The most distinctive residue of this site was an asparagine just past the end of a helix, with the binder's CDR2 gathered around it. It belonged to the target, transcription antitermination protein NusB from Piscirickettsiaceae, and the binder was a 118-residue nanobody. No experiment stood behind these structures or binding outcomes; all were predictions.

Target sequence: MNLSDFKPGEGTEVPEEEKSVSVRTQTRRVALQALYQWQVNHSETVDIIKQFSEEGRLVDTDVALFQEIVNEVANHAADLDELYAPFLDRAVARIDPVEKNIMRMGVFELQNKLEIPYRVVINESVELAKRFGAEDSHKYINGILDKAAEGLRSLEKTQTD

Starting nanobody: EVQLVESGGGLVQPGGSLRLSCAASDYSFSLAQLGWYRQAPGKGREFVAAITTFGITFYADSVKGRFTISRDNSKNTVYLQMNSLRAEDTAVYYCAANSVYAPGDPYWGQGTQVTVSS

Predicted starting complex, target first:
């Protein structure tokens, strides 16, 4: 399944394939859908967040985290693209919107959510790619974020008891 | 070559304040996570404070409420405002920045001495 199976603004529910998925995982899934709509429709994030709330799409999510991801990724998209771009095999412009926004969310969390282990960030990004991305894109994303995390999370290596 | 240079250390009485600065050459801080660490004589290096790319801050419990980390990307500089200093804050203070454009270890400054003594 990929985001092309979901119509922006239609209120289509994301399939619930795993009944016990964490609130944070569900929040990332819904945030990716919002970011895809933001990118392809050129909508304001405030309007997308309002729409998702009114359509009941945020019920099983961490709403504060959802709003943070959507707003920060959209407002800083170019800066976030600079964080993973060194590890790409092509220009950022040639990356499909789904994979682009997955990588933006991943590097956002690597840089700004230091309480989340970097392996969790990478694993959740790979799961987004498996769920919404093109076939085999999850391997590409895994490789890129793994390389990015070596630098982006290098400071946490200096925290010892 | 990347160089991080700390300044602002010195001798201060308990309860006093100091402001540390760290500027980089040949490396832009604008997308980096930045941090301050310290090392007292005979001890390992310990975390003091960090500030993320988007301005989210983290502090060691021992300095919360007394120290404030901030950044000024236009000056390529990170700061540590240290208030209500105590003798146990005596250490060499190091700034650090993560490696944004390549896998690798963080960049470190040479350190600046802070001494809190009556």
């Amino acid at each position: 399944m990929n985001l092309s199976d979901f119509k922006p603004g239609e209120g289509t529910e994301v399939p619930e394939e795993e009944k016990s998925v964490s609130v944070r995982t569900q929040t990332r899934r819904v945030a990716l859908q919002a970011l895809y709509q933001w990118q392809v429709n050129h909508s304001e994030t405030v309007d997308i967040i309002k729409q998702f709330s009114e359509e009941g799409r945020l019920v099983d999510t961490d709403v504060a985290l959802f709003q943070e991801i959507v707003n920060e990724v959209a407002n800083h998209a170019a800066d976030l693209d600079e964080l993973y771009a060194p590890f790409l095999d092509r220009a950022v412009a040639r990356i499909d919107p789904v994979e682009k926004n997955i990588m933006r969310m991943g590097v956002f969390e690597l840089q700004n959510k230091l309480e989340i282990p970097y392996r969790v960030v990478i694993n959740e990004s790979v799961e987004l790619a498996k769920r919404f991305g093109a076939e085999d894109s999850h391997k590409y994303i895994n490789g890129i974020l793994d390389k990015a995390a070596e630098g982006l999370r290098s400071l946490e290596k200096t925290q010892t008891d | 070559e990347v160089q991080l240079v700390e300044s602002g250390g010195g001798l201060v009485q308990p309860g006093g304040s100091l402001r540390l600065s760290c500027a980089a050459s040949d490396y832009s801080f604008s997308l980096a996570q930045l941090g301050w660490y310290r090392q007292a004589p005979g001890k390992g290096r310990e975390f003091v404070a960090a500030i993320t790319t988007f301005g989210i801050t983290f502090y060691a419990d021992s300095v919360k409420g007394r120290f404030t980390i901030s950044r000024d990307n236009s000056k390529n500089t990170v700061y540590l405002q240290m208030n209500s200093l105590r003798a146990e804050d005596t250490a060499v203070y190091y700034c650090a920045a993560n490696s944004v454009y390549a896998p690798g270890d963080p960049y470190w400054g040479q350190g600046t001495q802070v001494t809190v003594s009556s």

Numbering ran sequentially along each chain, not by an antibody scheme. Each variant was compared with its parent, the best design up to that point.

## I56R in CDR2

The I56R variant's predicted affinity for the target decreased sharply. In the parent, Ile56 rested against the target's Asn112, the asparagine introduced above. The arginine variant could not be placed reliably, so its contacts offered no explanation. A long, charged side chain may have been a poor substitute for compact nonpolar packing. Ile56 stayed.

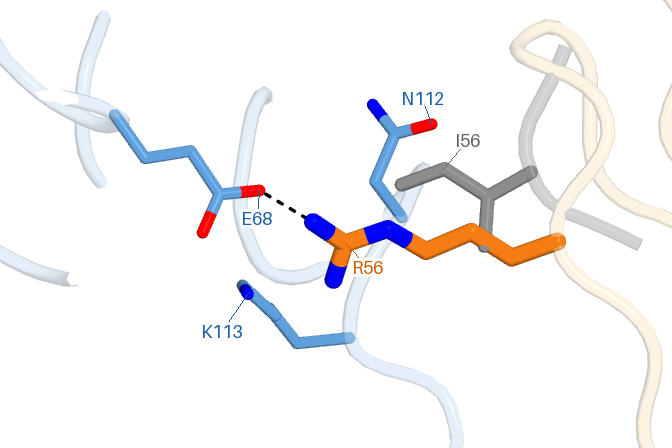
The I56R swap near target Glu68, Asn112 and Lys113, with the old side chain in gray, the new one in orange and target residues in blue. The close-ups each come from a single predicted structure, whose polar contacts are dashed; the description keeps to bonds found in a majority of the models.

## L31I in CDR1

L31I was evaluated for its effect on binding, and the prediction was unfavorable. Leu31 lay against target Asp79, Glu82 and Leu83, while its backbone hydrogen-bonded to target Gln111. No trustworthy pose emerged with isoleucine. Moving the branch point closer to the backbone could have spoiled the fit along this helix, though that remained a guess. The swap was dropped.

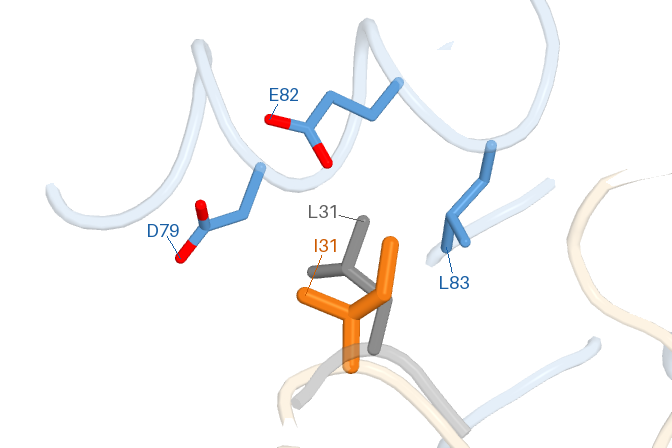
The L31I swap beside target Asp79, Glu82 and Leu83.

## T53A in CDR2

The T53A variant was predicted to bind the target better. Thr53 had hydrogen-bonded to target Gln111, whereas alanine simply packed against it. The binder's Gln33 also lost its hydrogen bonds to Gln111. Polar groups must shed water to pair up, so a small nonpolar contact may have been the better bargain here. T53A was carried forward as the parent.

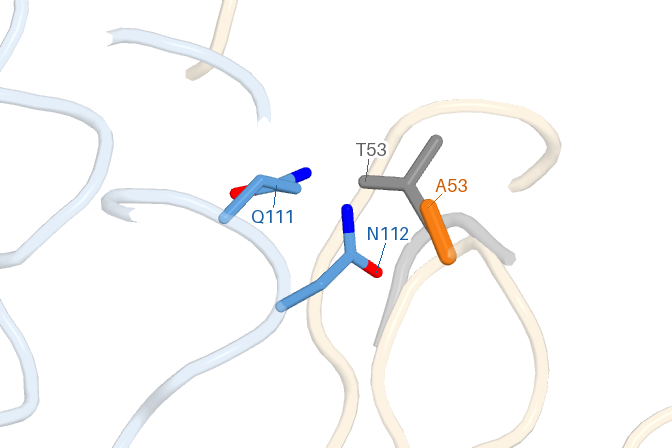
The T53A swap with target Gln111 and Asn112.

## D105Y in CDR3

The computed result for D105Y was essentially unaltered binding. Aspartate and tyrosine both only grazed target Ser154. Nearby, the binder's Pro103 left target Phe87 and Glu150, its Ala102 took up the Phe87 contact, and its Ser99 backbone gained a hydrogen bond to Ser154. These shifts may have offset one another. Asp105 was retained.

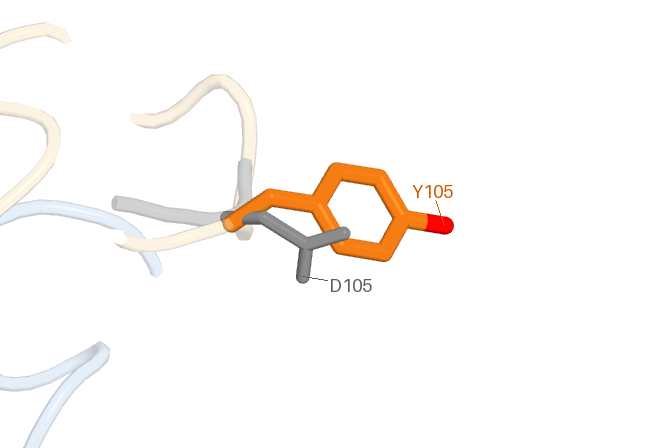
The D105Y swap, with no target residue close enough to be drawn.

## I56L in CDR2

The I56L variant's modelled affinity was maintained. Leucine only brushed target Asn112, where isoleucine had packed against it. Read alongside I56R, this suggested that the exact packing mattered less than keeping a moderately sized, uncharged side chain. The parent was unchanged.

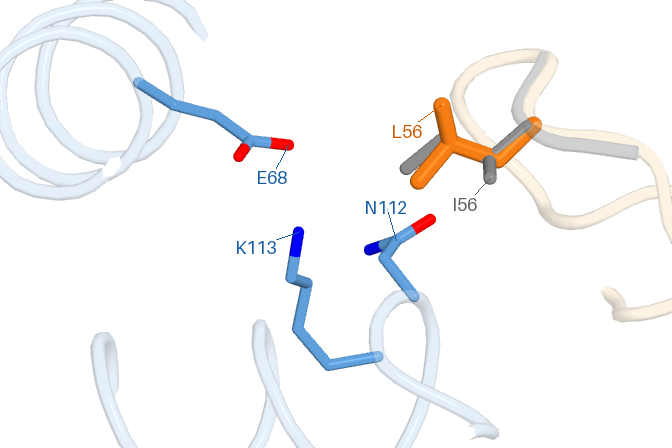
The I56L swap near target Glu68, Asn112 and Lys113.

## F58Y in CDR2

For F58Y, the predicted effect on binding was strongly favorable. Phe58 had leaned on target Leu114. Tyrosine kept that contact, hydrogen-bonded to the backbone of target Asn112 and Leu114, and both packed against and hydrogen-bonded to target Glu115.

The only chemical addition was a hydroxyl. Loops often leave backbone groups free to pair, and the ring probably held this hydroxyl within reach of them at little cost. F58Y joined T53A in the parent.

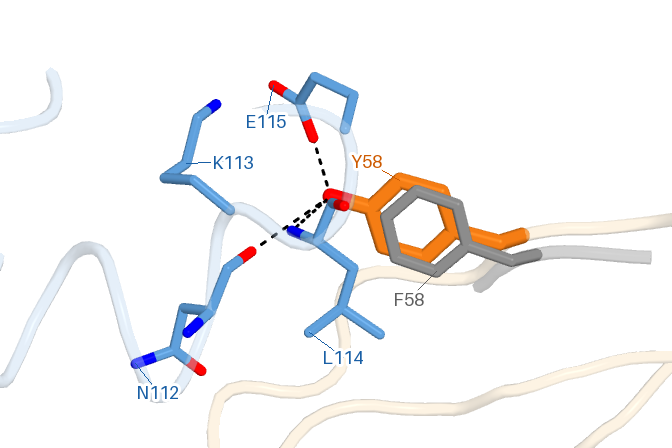
The F58Y swap alongside target Asn112, Lys113, Leu114 and Glu115.

## Y101K in CDR3

The Y101K variant was expected to bind about as well as the parent. Tyr101 had packed against target Glu82. Lysine did likewise and added a salt bridge, while the binder's Leu31 also gained contact with Glu82. Water competes well for charged groups, which could explain why the ion pair brought no clear benefit. The swap was not kept.

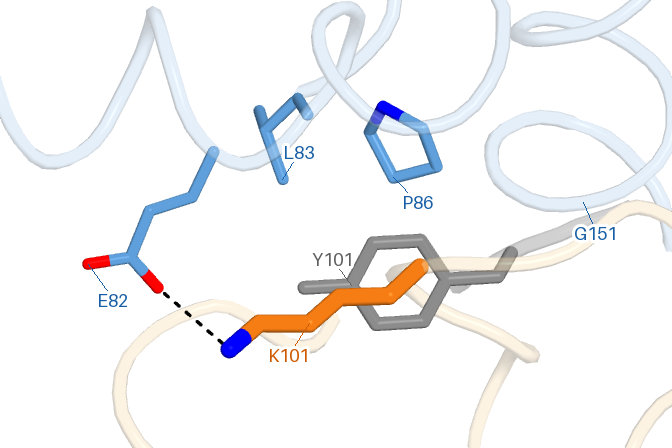
The Y101K swap with target Glu82, Leu83, Pro86 and Gly151.

## A50Y in CDR2

Much weaker binding was computed for A50Y. Ala50 had scarcely reached target Leu114, whereas tyrosine pressed against both Leu114 and Leu155. The binder's Gln33 and Asn98 also gained hydrogen bonds, to target Leu152 and Ser154 respectively. These added contacts did not explain the loss, although fitting in so large a ring may have strained the interface. Ala50 stayed.

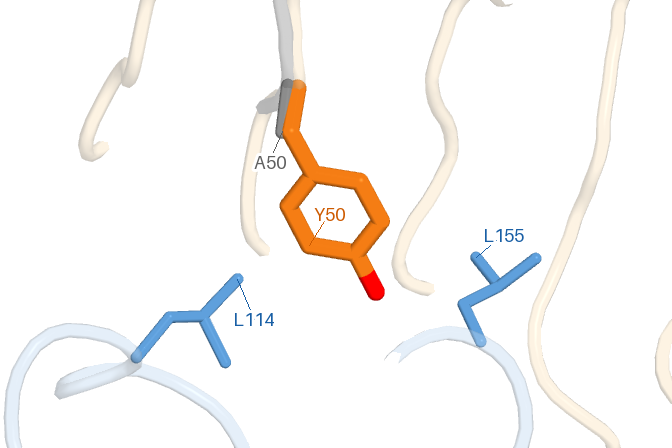
The A50Y swap beside target Leu114 and Leu155.

## A96K in CDR3

The A96K variant's predicted affinity decreased. Both side chains contacted target Leu155, but the surroundings shifted. The binder's Pro106 came away from target Ser154 and Thr158, and its Gln33 traded packing with target Leu114 for hydrogen bonds to the backbone of Leu110 and Gln111. A long, charged residue beside a leucine plausibly pushed the binder into a poorer fit. The parent kept alanine.

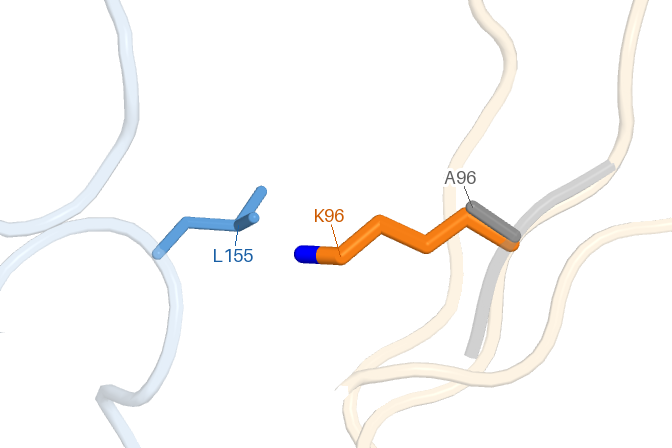
The A96K swap near target Leu155, with the old binder laid onto the new pose.

## Y101W in CDR3

Y101W was assessed for its effect on binding, and the computed call was neutral. Tyrosine's contact with target Glu82 gave way to tryptophan packing against target Leu83 and Pro86. The larger ring found nonpolar partners, apparently in an even exchange, and was not adopted.

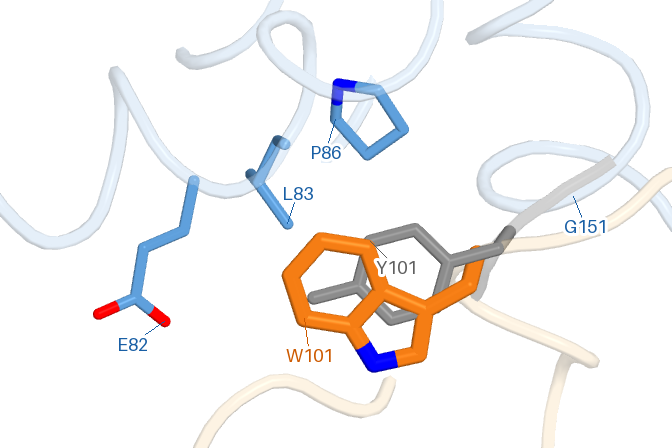
The Y101W swap among target Glu82, Leu83, Pro86 and Gly151.

## Y101G in CDR3

The Y101G variant was predicted to bind worse. Glycine gave up the packing against target Glu82 and only skimmed target Pro86 and Phe87. Since tyrosine, lysine and tryptophan had fared alike, the position seemed to need a substantial side chain more than a particular chemistry. Glycine may also have loosened the loop. Tyr101 remained.

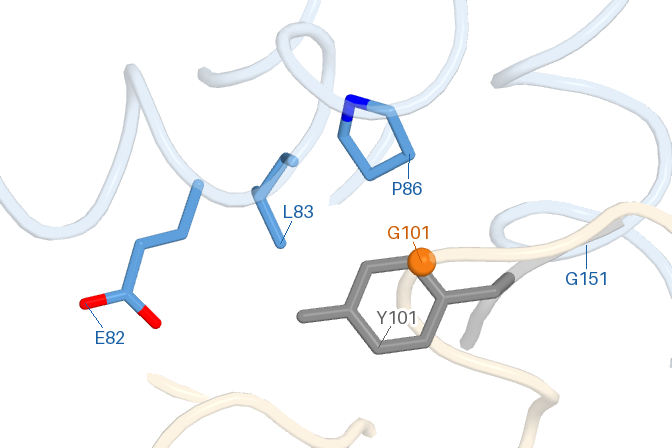
The Y101G swap near target Glu82, Leu83, Pro86 and Gly151.

## V100L in CDR3

For V100L, computed binding was about the same. Val100 made a backbone-to-backbone hydrogen bond with target Gly151, and leucine made one with Leu152 instead. The binder's Tyr37, Tyr101 and Trp108 gained contacts with target Gln159, Leu83 and Thr158, respectively, to no net advantage. The loop apparently accommodated either aliphatic residue, and valine was kept.

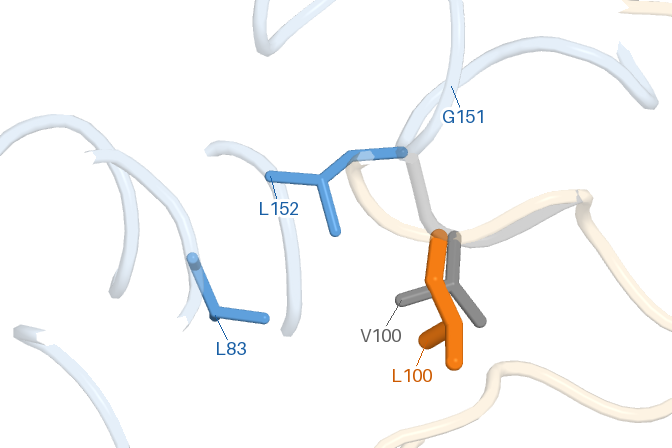
The V100L swap with target Leu83, Gly151 and Leu152.

## N98G in CDR3

The N98G variant's modelled affinity fell. Asn98 had sat against target Leu152 and hydrogen-bonded to its backbone. Glycine did neither, making only glancing contact with target Ser154 and Leu155. Losing this polar anchor, perhaps along with some loop rigidity, was the likely cause. Asn98 stayed.

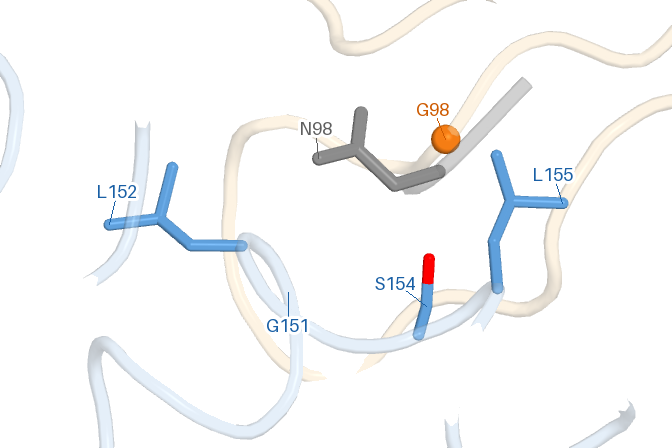
The N98G swap beside target Gly151, Leu152, Ser154 and Leu155.

## T52Y in CDR2

The predicted effect of T52Y on binding was strongly unfavorable. Thr52 had hydrogen-bonded to target Asn112 while nestling against it and Leu114. Tyrosine touched both, as well as target Gln111, but lacked the hydrogen bond. The binder's Phe54 also lost its backbone hydrogen bond to Asn112 and its contact with target Glu72. The bulky ring probably disrupted the close fit of CDR2 around the asparagine, and the swap was discarded.

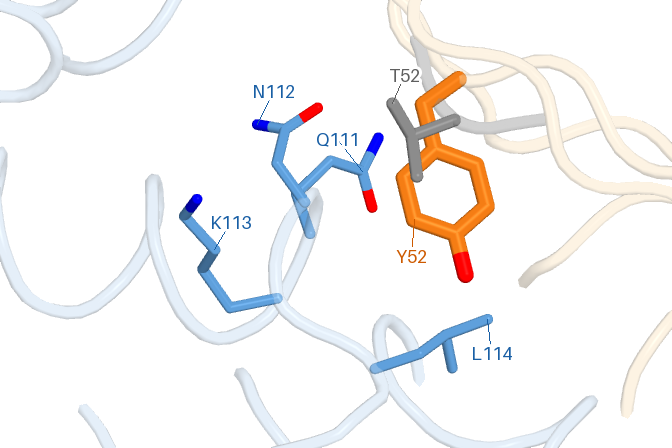
The T52Y swap alongside target Gln111, Asn112, Lys113 and Leu114.

## S99T in CDR3

The S99T variant was predicted to bind better. The Ser99 backbone had hydrogen-bonded to target Ser154, whereas threonine only lightly touched target Gly151 and Leu152, so local contacts did not explain the gain.

Elsewhere, the binder's Leu31 met target Glu82, and its Gln33 exchanged packing with target Leu114 for hydrogen bonds to the backbone of Leu110 and Gln111. Yet the same shifts had accompanied the unfavorable A96K. The binder also lost Ala96's contact with target Leu155 and Asn98's hydrogen bond to target Leu152. Threonine's branching may have favored a better loop shape. S99T was carried forward.

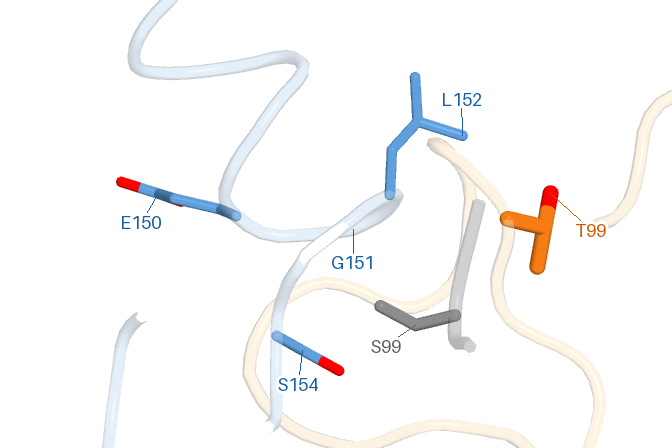
The S99T swap near target Glu150, Gly151, Leu152 and Ser154.

## The resulting design

The best design overall was T53A+F58Y+S99T. It was predicted to bind far better than the starting nanobody, and its interface was modelled with confidence.

Final nanobody: EVQLVESGGGLVQPGGSLRLSCAASDYSFSLAQLGWYRQAPGKGREFVAAITAFGITYYADSVKGRFTISRDNSKNTVYLQMNSLRAEDTAVYYCAANTVYAPGDPYWGQGTQVTVSS

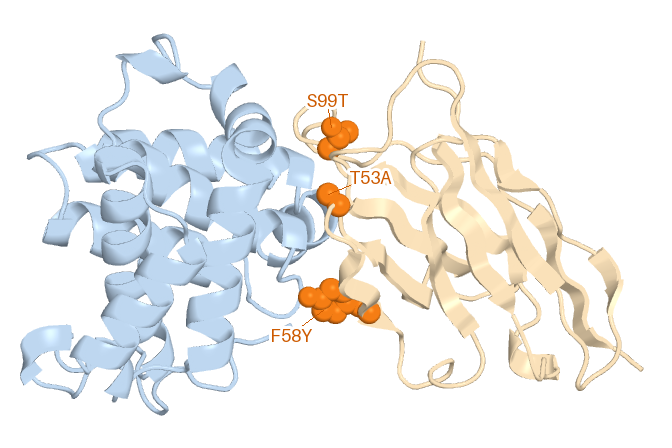
The whole final complex, with the target in pale blue, the binder in pale orange and the side chains changed by T53A+F58Y+S99T as orange spheres.

## What this target wanted

The predictions favored a CDR2 fitted closely to the target stretch from Gln111 to Glu115. On the binder, that meant a small hydrogen-bonding threonine at 52, alanine at 53, isoleucine or leucine at 56 and, above all, tyrosine at 58 to reach the target's loop backbone. Phe54, never varied, lay against target Glu72, His76, Leu80, Phe108 and Asn112. In CDR1, leucine was preferred to isoleucine at 31.

In CDR3, the predictions favored alanine at 96, asparagine at 98 and threonine at 99. Position 100 accepted valine or leucine, 101 accepted varied large side chains, and 105 was indifferent between aspartate and tyrosine.

They argued against bulky rings at 50 and 52, long positive side chains at 56 and 96, and glycine at 98 or 101. Extra contacts alone were a poor guide: the largest predicted gain came from adding a hydroxyl to a ring that was already in place.